User: The target is a PqqD family protein from Streptomycetaceae: MLTVAPGVHHAHVGGQTAILNVGTGRWVMLDPAASRIWQAIVLRGGVEGLAEEIAIPSGADTAAVHRAIGAAVNGMVDRGLLTDPGALRVRRPWRRKGGGR

The starting binder is a nanobody, numbered sequentially along its chain: QVQLVESGGGLVQAGGSLRLSCAASRSIDSILEMGWYRQAPGKQRELVADISGVNIMEYADSVKGRFTIARDNAKNTAYLQMNSLKPEDTAVYYCNAEVFGGREKDLWGQGTQVTVSS

Predicted complex (target, then binder):
Amino acid sequence: MLTVAPGVHHAHVGGQTAILNVGTGRWVMLDPAASRIWQAIVLRGGVEGLAEEIAIPSGADTAAVHRAIGAAVNGMVDRGLLTDPGALRVRRPWRRKGGGR
Amino acid sequence: QVQLVESGGGLVQAGGSLRLSCAASRSIDSILEMGWYRQAPGKQRELVADISGVNIMEYADSVKGRFTIARDNAKNTAYLQMNSLKPEDTAVYYCNAEVFGGREKDLWGQGTQVTVSS
Repeated sequence: MLTVAPGVHHAHVGGQTAILNVGTGRWVMLDPAASRIWQAIVLRGGVEGLAEEIAIPSGADTAAVHRAIGAAVNGMVDRGLLTDPGALRVRRPWRRKGGGR
Repeated sequence: QVQLVESGGGLVQAGGSLRLSCAASRSIDSILEMGWYRQAPGKQRELVADISGVNIMEYADSVKGRFTIARDNAKNTAYLQMNSLKPEDTAVYYCNAEVFGGREKDLWGQGTQVTVSS
């Protein structure tokens, strides 16, 4: 079950989502498609069935939508926006992108 | 072997705008994220903005609302629109791309100077 991480605040405006992570001092913006994924997680604790809900009405490839949802969820977790109490060794202790030069 | 090609920097007056571009020298399907970091003299490099392949966009608080990042996945190109520029935005801006697969690491551009005069 995925939940919003501590210190993360969000607001939904105009079909988009703005997320502030107080711990990093960074803002994450989600377009309408990513906002739909975020809302499913906030309301349902996960994305079960979501790929079909998106793909069937739009005629999109369900497998491709499933992969996009997975990538979005991974991106949200890697940014510290979500926590998964059942997470295995998802483990990137993070300094997201290391140093440049 | 892929390189990032940066363009769009320069000198601009406060309140002005610039648009940075960053393109991969070859098409590669494995780019996960693209973005910009900046470094001013005597300061640590800091995130400015990045964007994932699924349009999760992240901004530093200092640029939120003034800068906008966008990505053309088909061209492996990212764009940073910089509006309402301030003297404190003066820095070298480095494009970065995170690549999926194996032991590949982040790719970095050579850097583009942005100078904002009052």

Reply: Every structure and binding outcome discussed here is computed by a prediction model rather than measured.

User: What does swapping the binder's aspartate 106 to tyrosine do?

Reply: It is level with the start by the score, so the start remains the reference, the best design so far. Asp106, in CDR3, only grazes the target's Lys97. Tyrosine rests against that lysine more fully, but the added contact brings no evident benefit.

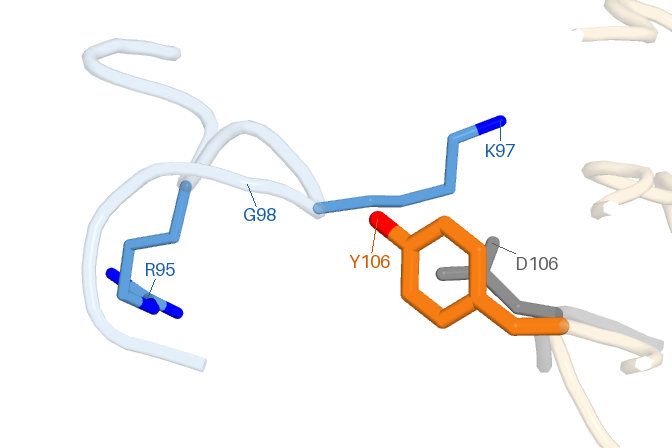
Aspartate 106 to tyrosine near the target's Lys97, with the old side chain gray, the new one orange and target residues blue. In every panel, a dashed line is a polar contact in that particular model; only those that persist from model to model count as bonds in the text.

User: What about glutamate 98 to aspartate, also in CDR3?

Reply: This design is superior by the score and becomes the reference. Glu98 brushes the target's Arg92 and Lys97, whereas Asp98 settles against Lys97. The shorter side chain may hold its negative charge in a better place beside the lysine, though no salt bridge is predicted.

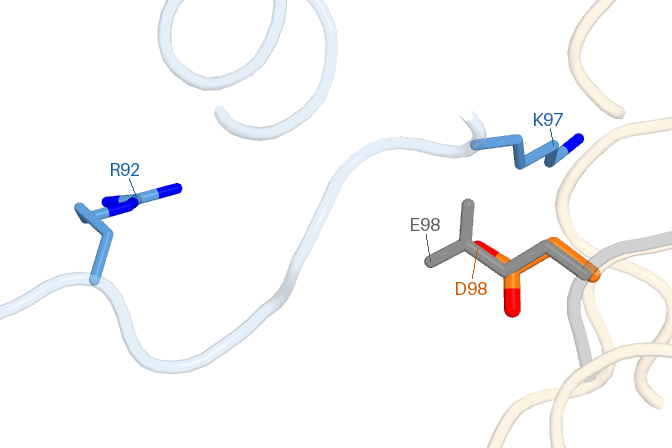
Glutamate 98 to aspartate, with the target's Arg92 and Lys97.

User: And glutamate 58 to tryptophan, in CDR2?

Reply: By the score it is far inferior. Glu58 lies against the target's Arg26, Val28 and Arg79 and forms salt bridges with both arginines. With tryptophan, the model finds no reliable placement for the binder. A bulky neutral ring cannot pair with those charges and probably crowds the site.

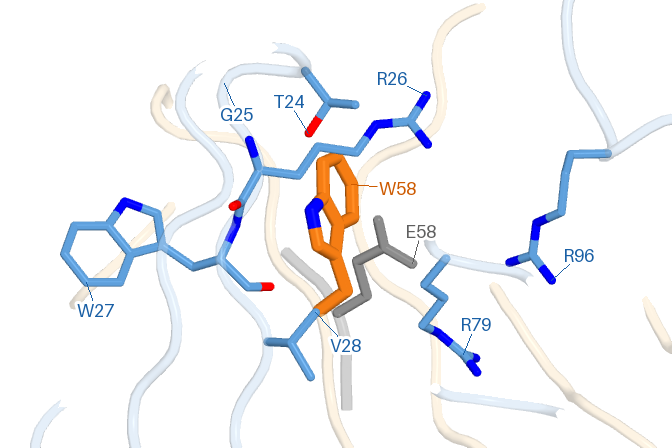
Glutamate 58 to tryptophan, laid onto the earlier design's pose, with the target's Arg26, Val28 and Arg79.

User: How does tyrosine 59 to tryptophan fare next door?

Reply: It is inferior by the score. Tyr59 makes a backbone hydrogen bond with Trp27, on a target strand, and leans on Met29. Tryptophan keeps both and adds packing against Trp27, while the binder's Asn55 gains a backbone bond to the target's Asp31.

However, the binder's Val54, Ile56 and Lys64 lose touch with the target's Ala72, Met76 and Met29, respectively. The larger ring seems to improve its own fit at its neighbors' expense.

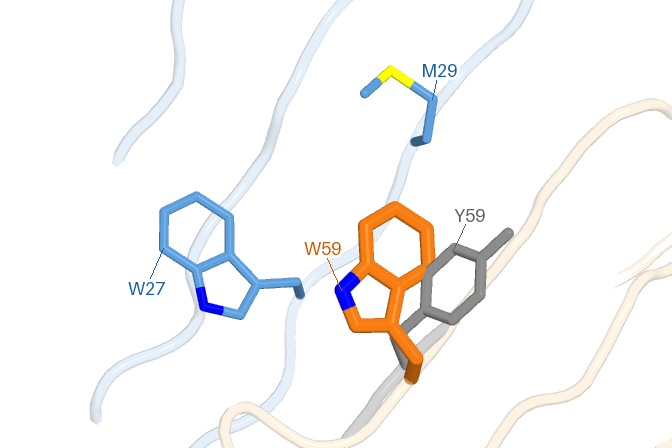
Tyrosine 59 to tryptophan, with the target's Trp27 and Met29.

User: Suppose the next round takes valine 54 to isoleucine.

Reply: The score rates that inferior to the reference. Val54, in CDR2, sits against Ala71 and Ala72 on a target helix. Isoleucine retains only Ala72, and the binder's Ile56 loses contact with the target's Gly75. Alanines offer a shallow surface, so even one more carbon may push the loop out of its close fit.

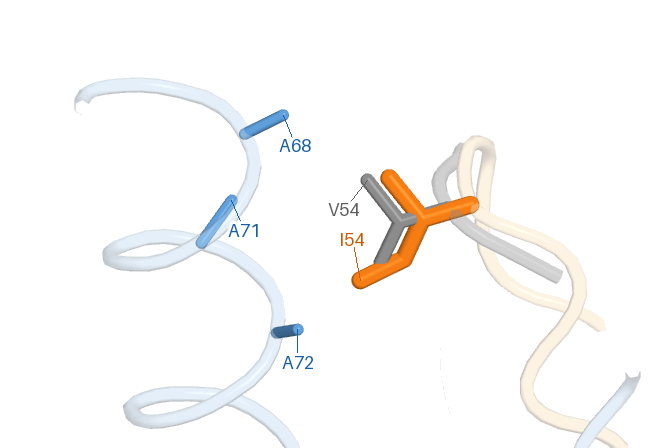
Valine 54 to isoleucine, with the target's Ala68, Ala71 and Ala72.

User: What happens with isoleucine 56 to arginine?

Reply: The result is far inferior by the score. Ile56 nestles among the target's Leu30, Ala72, Gly75, Met76 and Arg79, a largely nonpolar patch where strand meets helix. The arginine variant has no dependable bound arrangement. Burying a long, positive side chain there, right beside Arg79, is probably too costly.

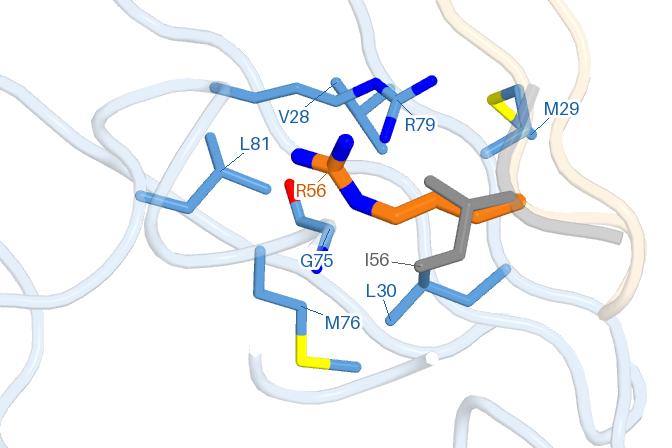
Isoleucine 56 to arginine, laid onto the earlier design's pose, with the target's Leu30, Gly75, Met76 and Arg79.

User: And methionine 57 to arginine, one residue along?

Reply: That swap is superior by the score, and the reference now carries Arg57 along with Asp98. Met57 both packs against the target's Met29 and hydrogen-bonds to it backbone to backbone. Arginine keeps only the bond. The binder's Asn55 also loses its hydrogen bond to the target's Asp31, and Ile56 its contact with Gly75. These losses leave the improvement unexplained.

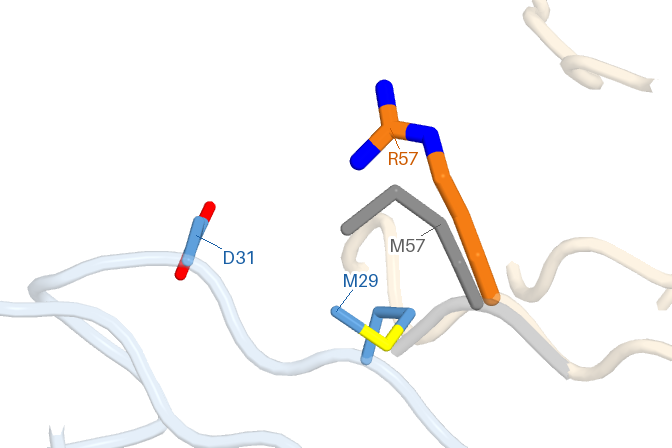
Methionine 57 to arginine, with the target's Met29 and Asp31.

User: In CDR1, what comes of glutamate 33 to valine?

Reply: It roughly ties with the reference by the score, so Glu33 stays. The glutamate forms salt bridges with the target's Arg79 and Lys97, while valine hardly reaches Arg79. Those bridges appear dispensable, perhaps because other acidic binder residues, including Glu58, also engage Arg79.

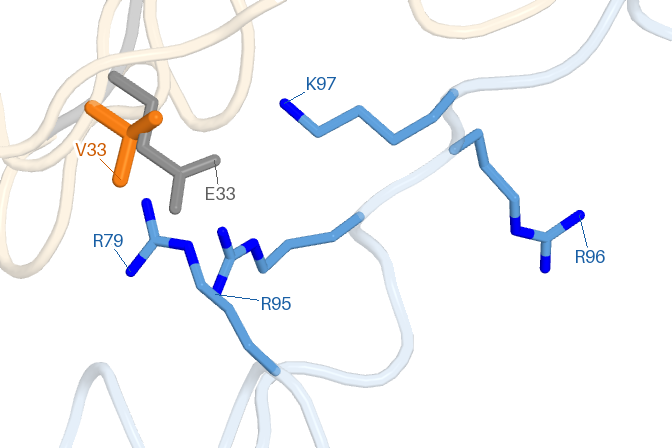
Glutamate 33 to valine, with the target's Arg79 and Lys97.

User: What if aspartate 106 goes to asparagine?

Reply: The score is essentially unchanged, and the swap is not kept. Both residues only skim the target's Lys97. Since neither removing the charge nor adding a ring makes much difference, this position seems peripheral.

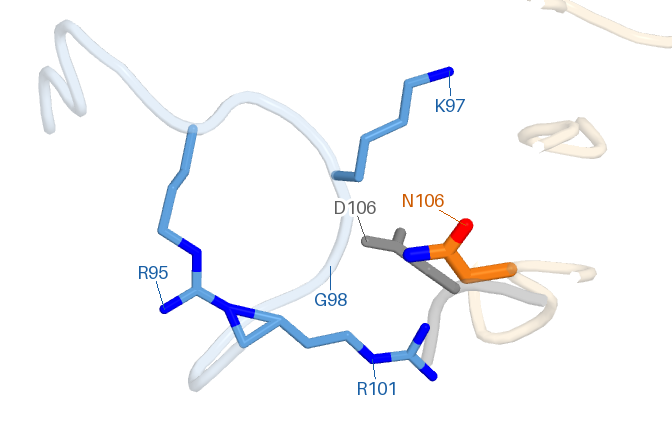
Aspartate 106 to asparagine, with the target's Arg95, Lys97 and Arg101.

User: How about glutamate 58 to aspartate?

Reply: It proves far inferior by the score. In place of Glu58's packing and its salt bridges to the target's Arg26 and Arg79, the model offers no trustworthy complex. Aspartate has the same charge but is one carbon shorter, which suggests that reaching both arginines matters as well as being acidic.

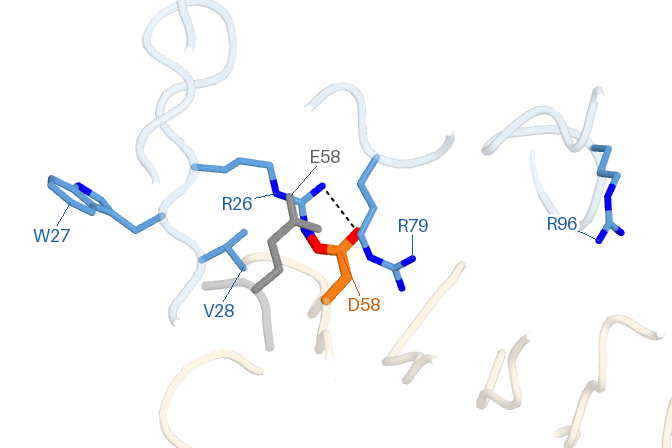
Glutamate 58 to aspartate, with the target's Arg26, Val28 and Arg79.

User: What does arginine 57 to glycine give?

Reply: A design far inferior by the score. Arg57 holds the target's Met29 through a backbone hydrogen bond, which glycine could make in principle, yet the binder's placement becomes uncertain. Methionine and arginine both support that bond, so a plausible inference is that glycine leaves this stretch too flexible to pair with the target strand.

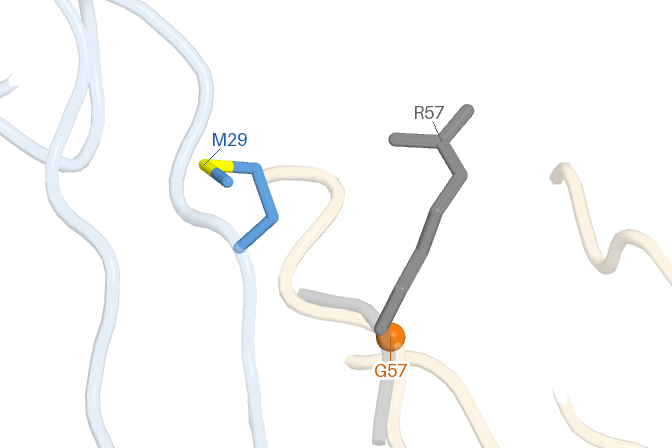
Arginine 57 to glycine, with the target's Met29.

User: And a round with glutamate 58 to lysine?

Reply: Far inferior by the score. The salt bridges to the target's Arg26 and Arg79 give way to a complex the model cannot settle on. Lysine has the length, but would put a positive charge between two others. Together with tryptophan and aspartate, it points to a need for both glutamate's charge and its reach.

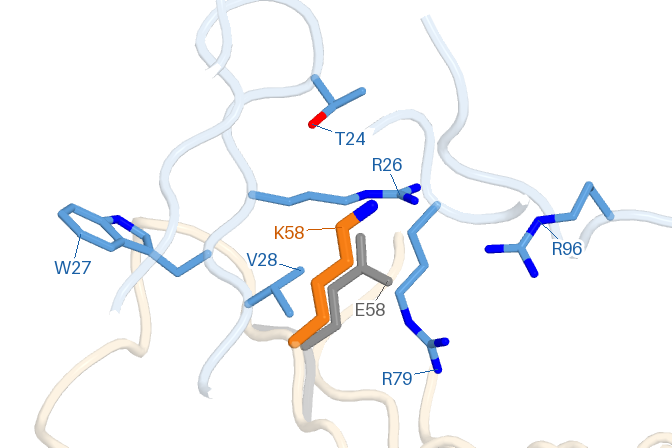
Glutamate 58 to lysine, laid onto the earlier design's pose, with the target's Arg26, Val28 and Arg79.

User: Where does tyrosine 59 to glutamate land?

Reply: It is far inferior to the reference by the score. Tyr59 supplies a backbone bond to the target's Trp27 and packing against Met29, and with glutamate no convincing binding arrangement emerges. A flexible, charged side chain is probably a poor substitute for a ring on this hydrophobic surface.

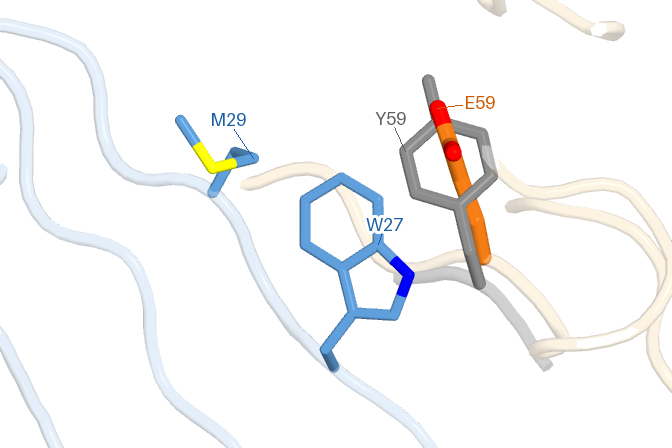
Tyrosine 59 to glutamate, with the target's Trp27 and Met29.

User: What follows from leucine 32 to methionine, in CDR1?

Reply: By the score the two designs are about even, so Leu32 remains. Neither residue touches the target consistently. The binder shifts position and its Asp106 comes to rest against the target's Lys97, a contact that again brings no clear advantage.

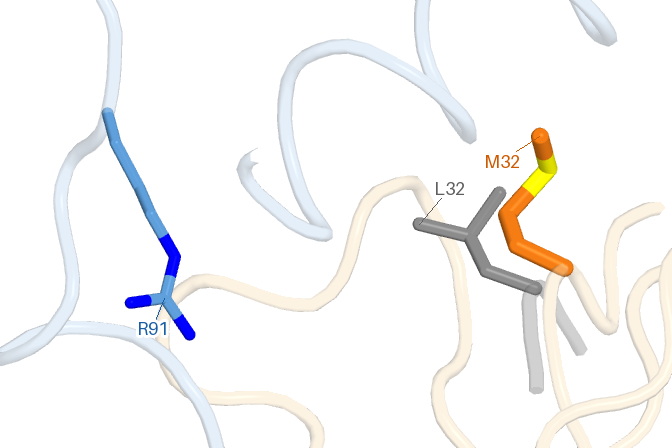
Leucine 32 to methionine, with the target's Arg91.

User: And asparagine 55 to aspartate, in CDR2?

Reply: This one is inferior by the score. In the reference, Asn55 makes only glancing contact with the target's Met29 and Asp31. Aspartate brings a negative charge close to Asp31, and the binder moves. Repulsion is the likely cause, so even a lightly engaged position can be costly if its charge matches a neighbor's.

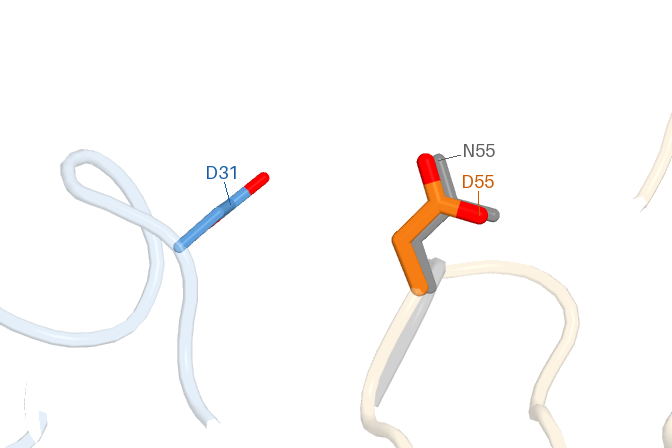
Asparagine 55 to aspartate, with the target's Asp31.

User: What is the effect of glycine 53 to glutamate?

Reply: It is superior by the score, so Glu53 joins Arg57 and Asp98 in the reference. Gly53 has no lasting contact with the target, whereas glutamate lies against Ala71, extending CDR2's coverage of the helix. With no salt bridge predicted, the gain may come from that packing or from a less flexible loop.

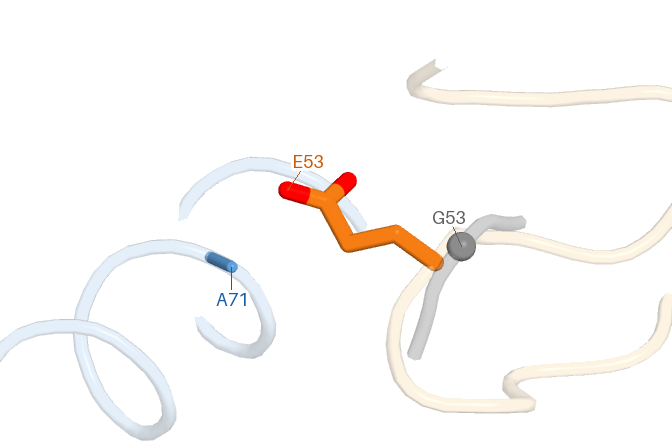
Glycine 53 to glutamate, with the target's Ala71.

User: How does asparagine 96 to histidine compare, in CDR3?

Reply: It is on a par with the reference by the score and is not carried forward. The binder's Asn96 hydrogen-bonds to the target's Lys97 and rests against it, while histidine keeps no consistent contact. That bond to a target loop apparently contributes little.

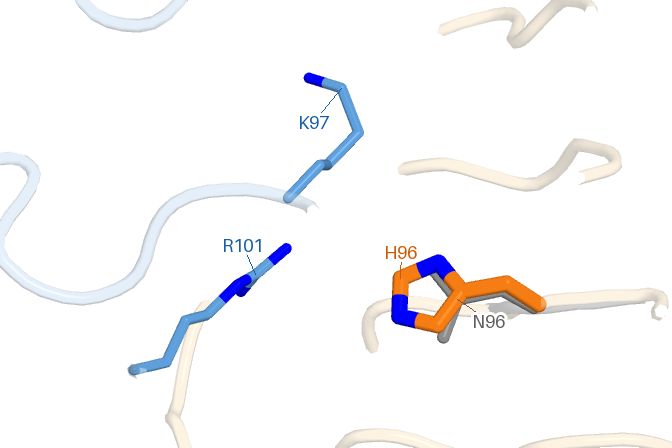
Asparagine 96 to histidine, with the target's Lys97 and Arg101.

User: What about tyrosine 59 to lysine?

Reply: The score marks it far inferior. Lysine preserves the backbone bond to the target's Trp27, but the packing against Met29 disappears and the binder shifts. Both charged replacements fare much worse than tyrosine, and tryptophan also falls short, suggesting that this spot suits an aromatic ring of moderate size.

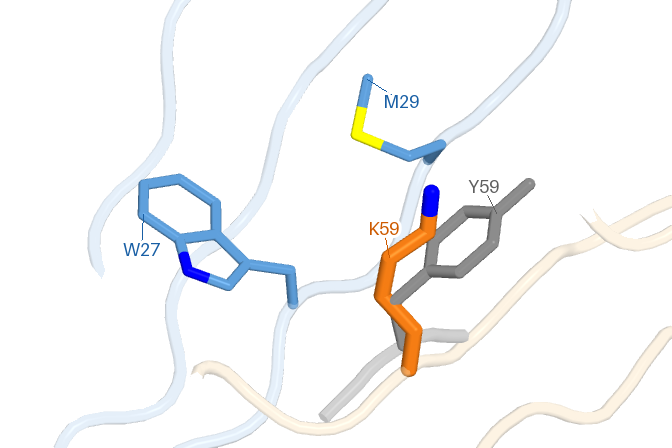
Tyrosine 59 to lysine, with the target's Trp27 and Met29.

User: Which design is best overall?

Reply: The one combining glycine 53 to glutamate, methionine 57 to arginine and glutamate 98 to aspartate. It is far superior to the start by the score, and its interface is predicted with confidence.

Its sequence is: QVQLVESGGGLVQAGGSLRLSCAASRSIDSILEMGWYRQAPGKQRELVADISEVNIREYADSVKGRFTIARDNAKNTAYLQMNSLKPEDTAVYYCNADVFGGREKDLWGQGTQVTVSS

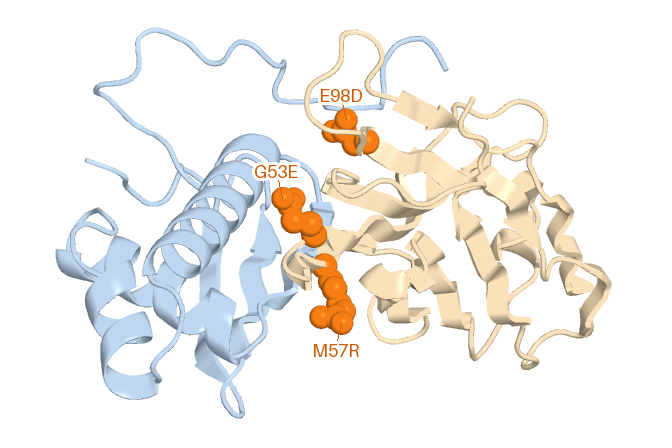
The whole final complex, with the target pale blue, the binder pale orange and the side chains that differ from the start as orange spheres.

User: So what does this target want from a binder?

Reply: The predictions favor an interface carried by CDR2, whose residues 57 and 59 pair through their backbones with the target's Met29 and Trp27. They favor glutamate at binder position 58, reaching the target's Arg26 and Arg79, and tyrosine at 59, resting on Met29. Isoleucine at 56 fills the nonpolar patch around the target's Leu30, Ala72 and Met76, while a compact valine at 54 fits the helix at Ala71 and Ala72.

Around that core, the predictions prefer glutamate at 53, aspartate at 98 and arginine at 57, though the reason for the arginine is unclear. Binder positions 32, 33, 96 and 106 tolerate the swaps tried, without gain.

The changes predicted to weaken binding are extra bulk at 54 or 59, a charge at 59, arginine at 56, glycine at 57, an acid at 55 beside the target's Asp31, and a shorter, bulkier or positive replacement for Glu58.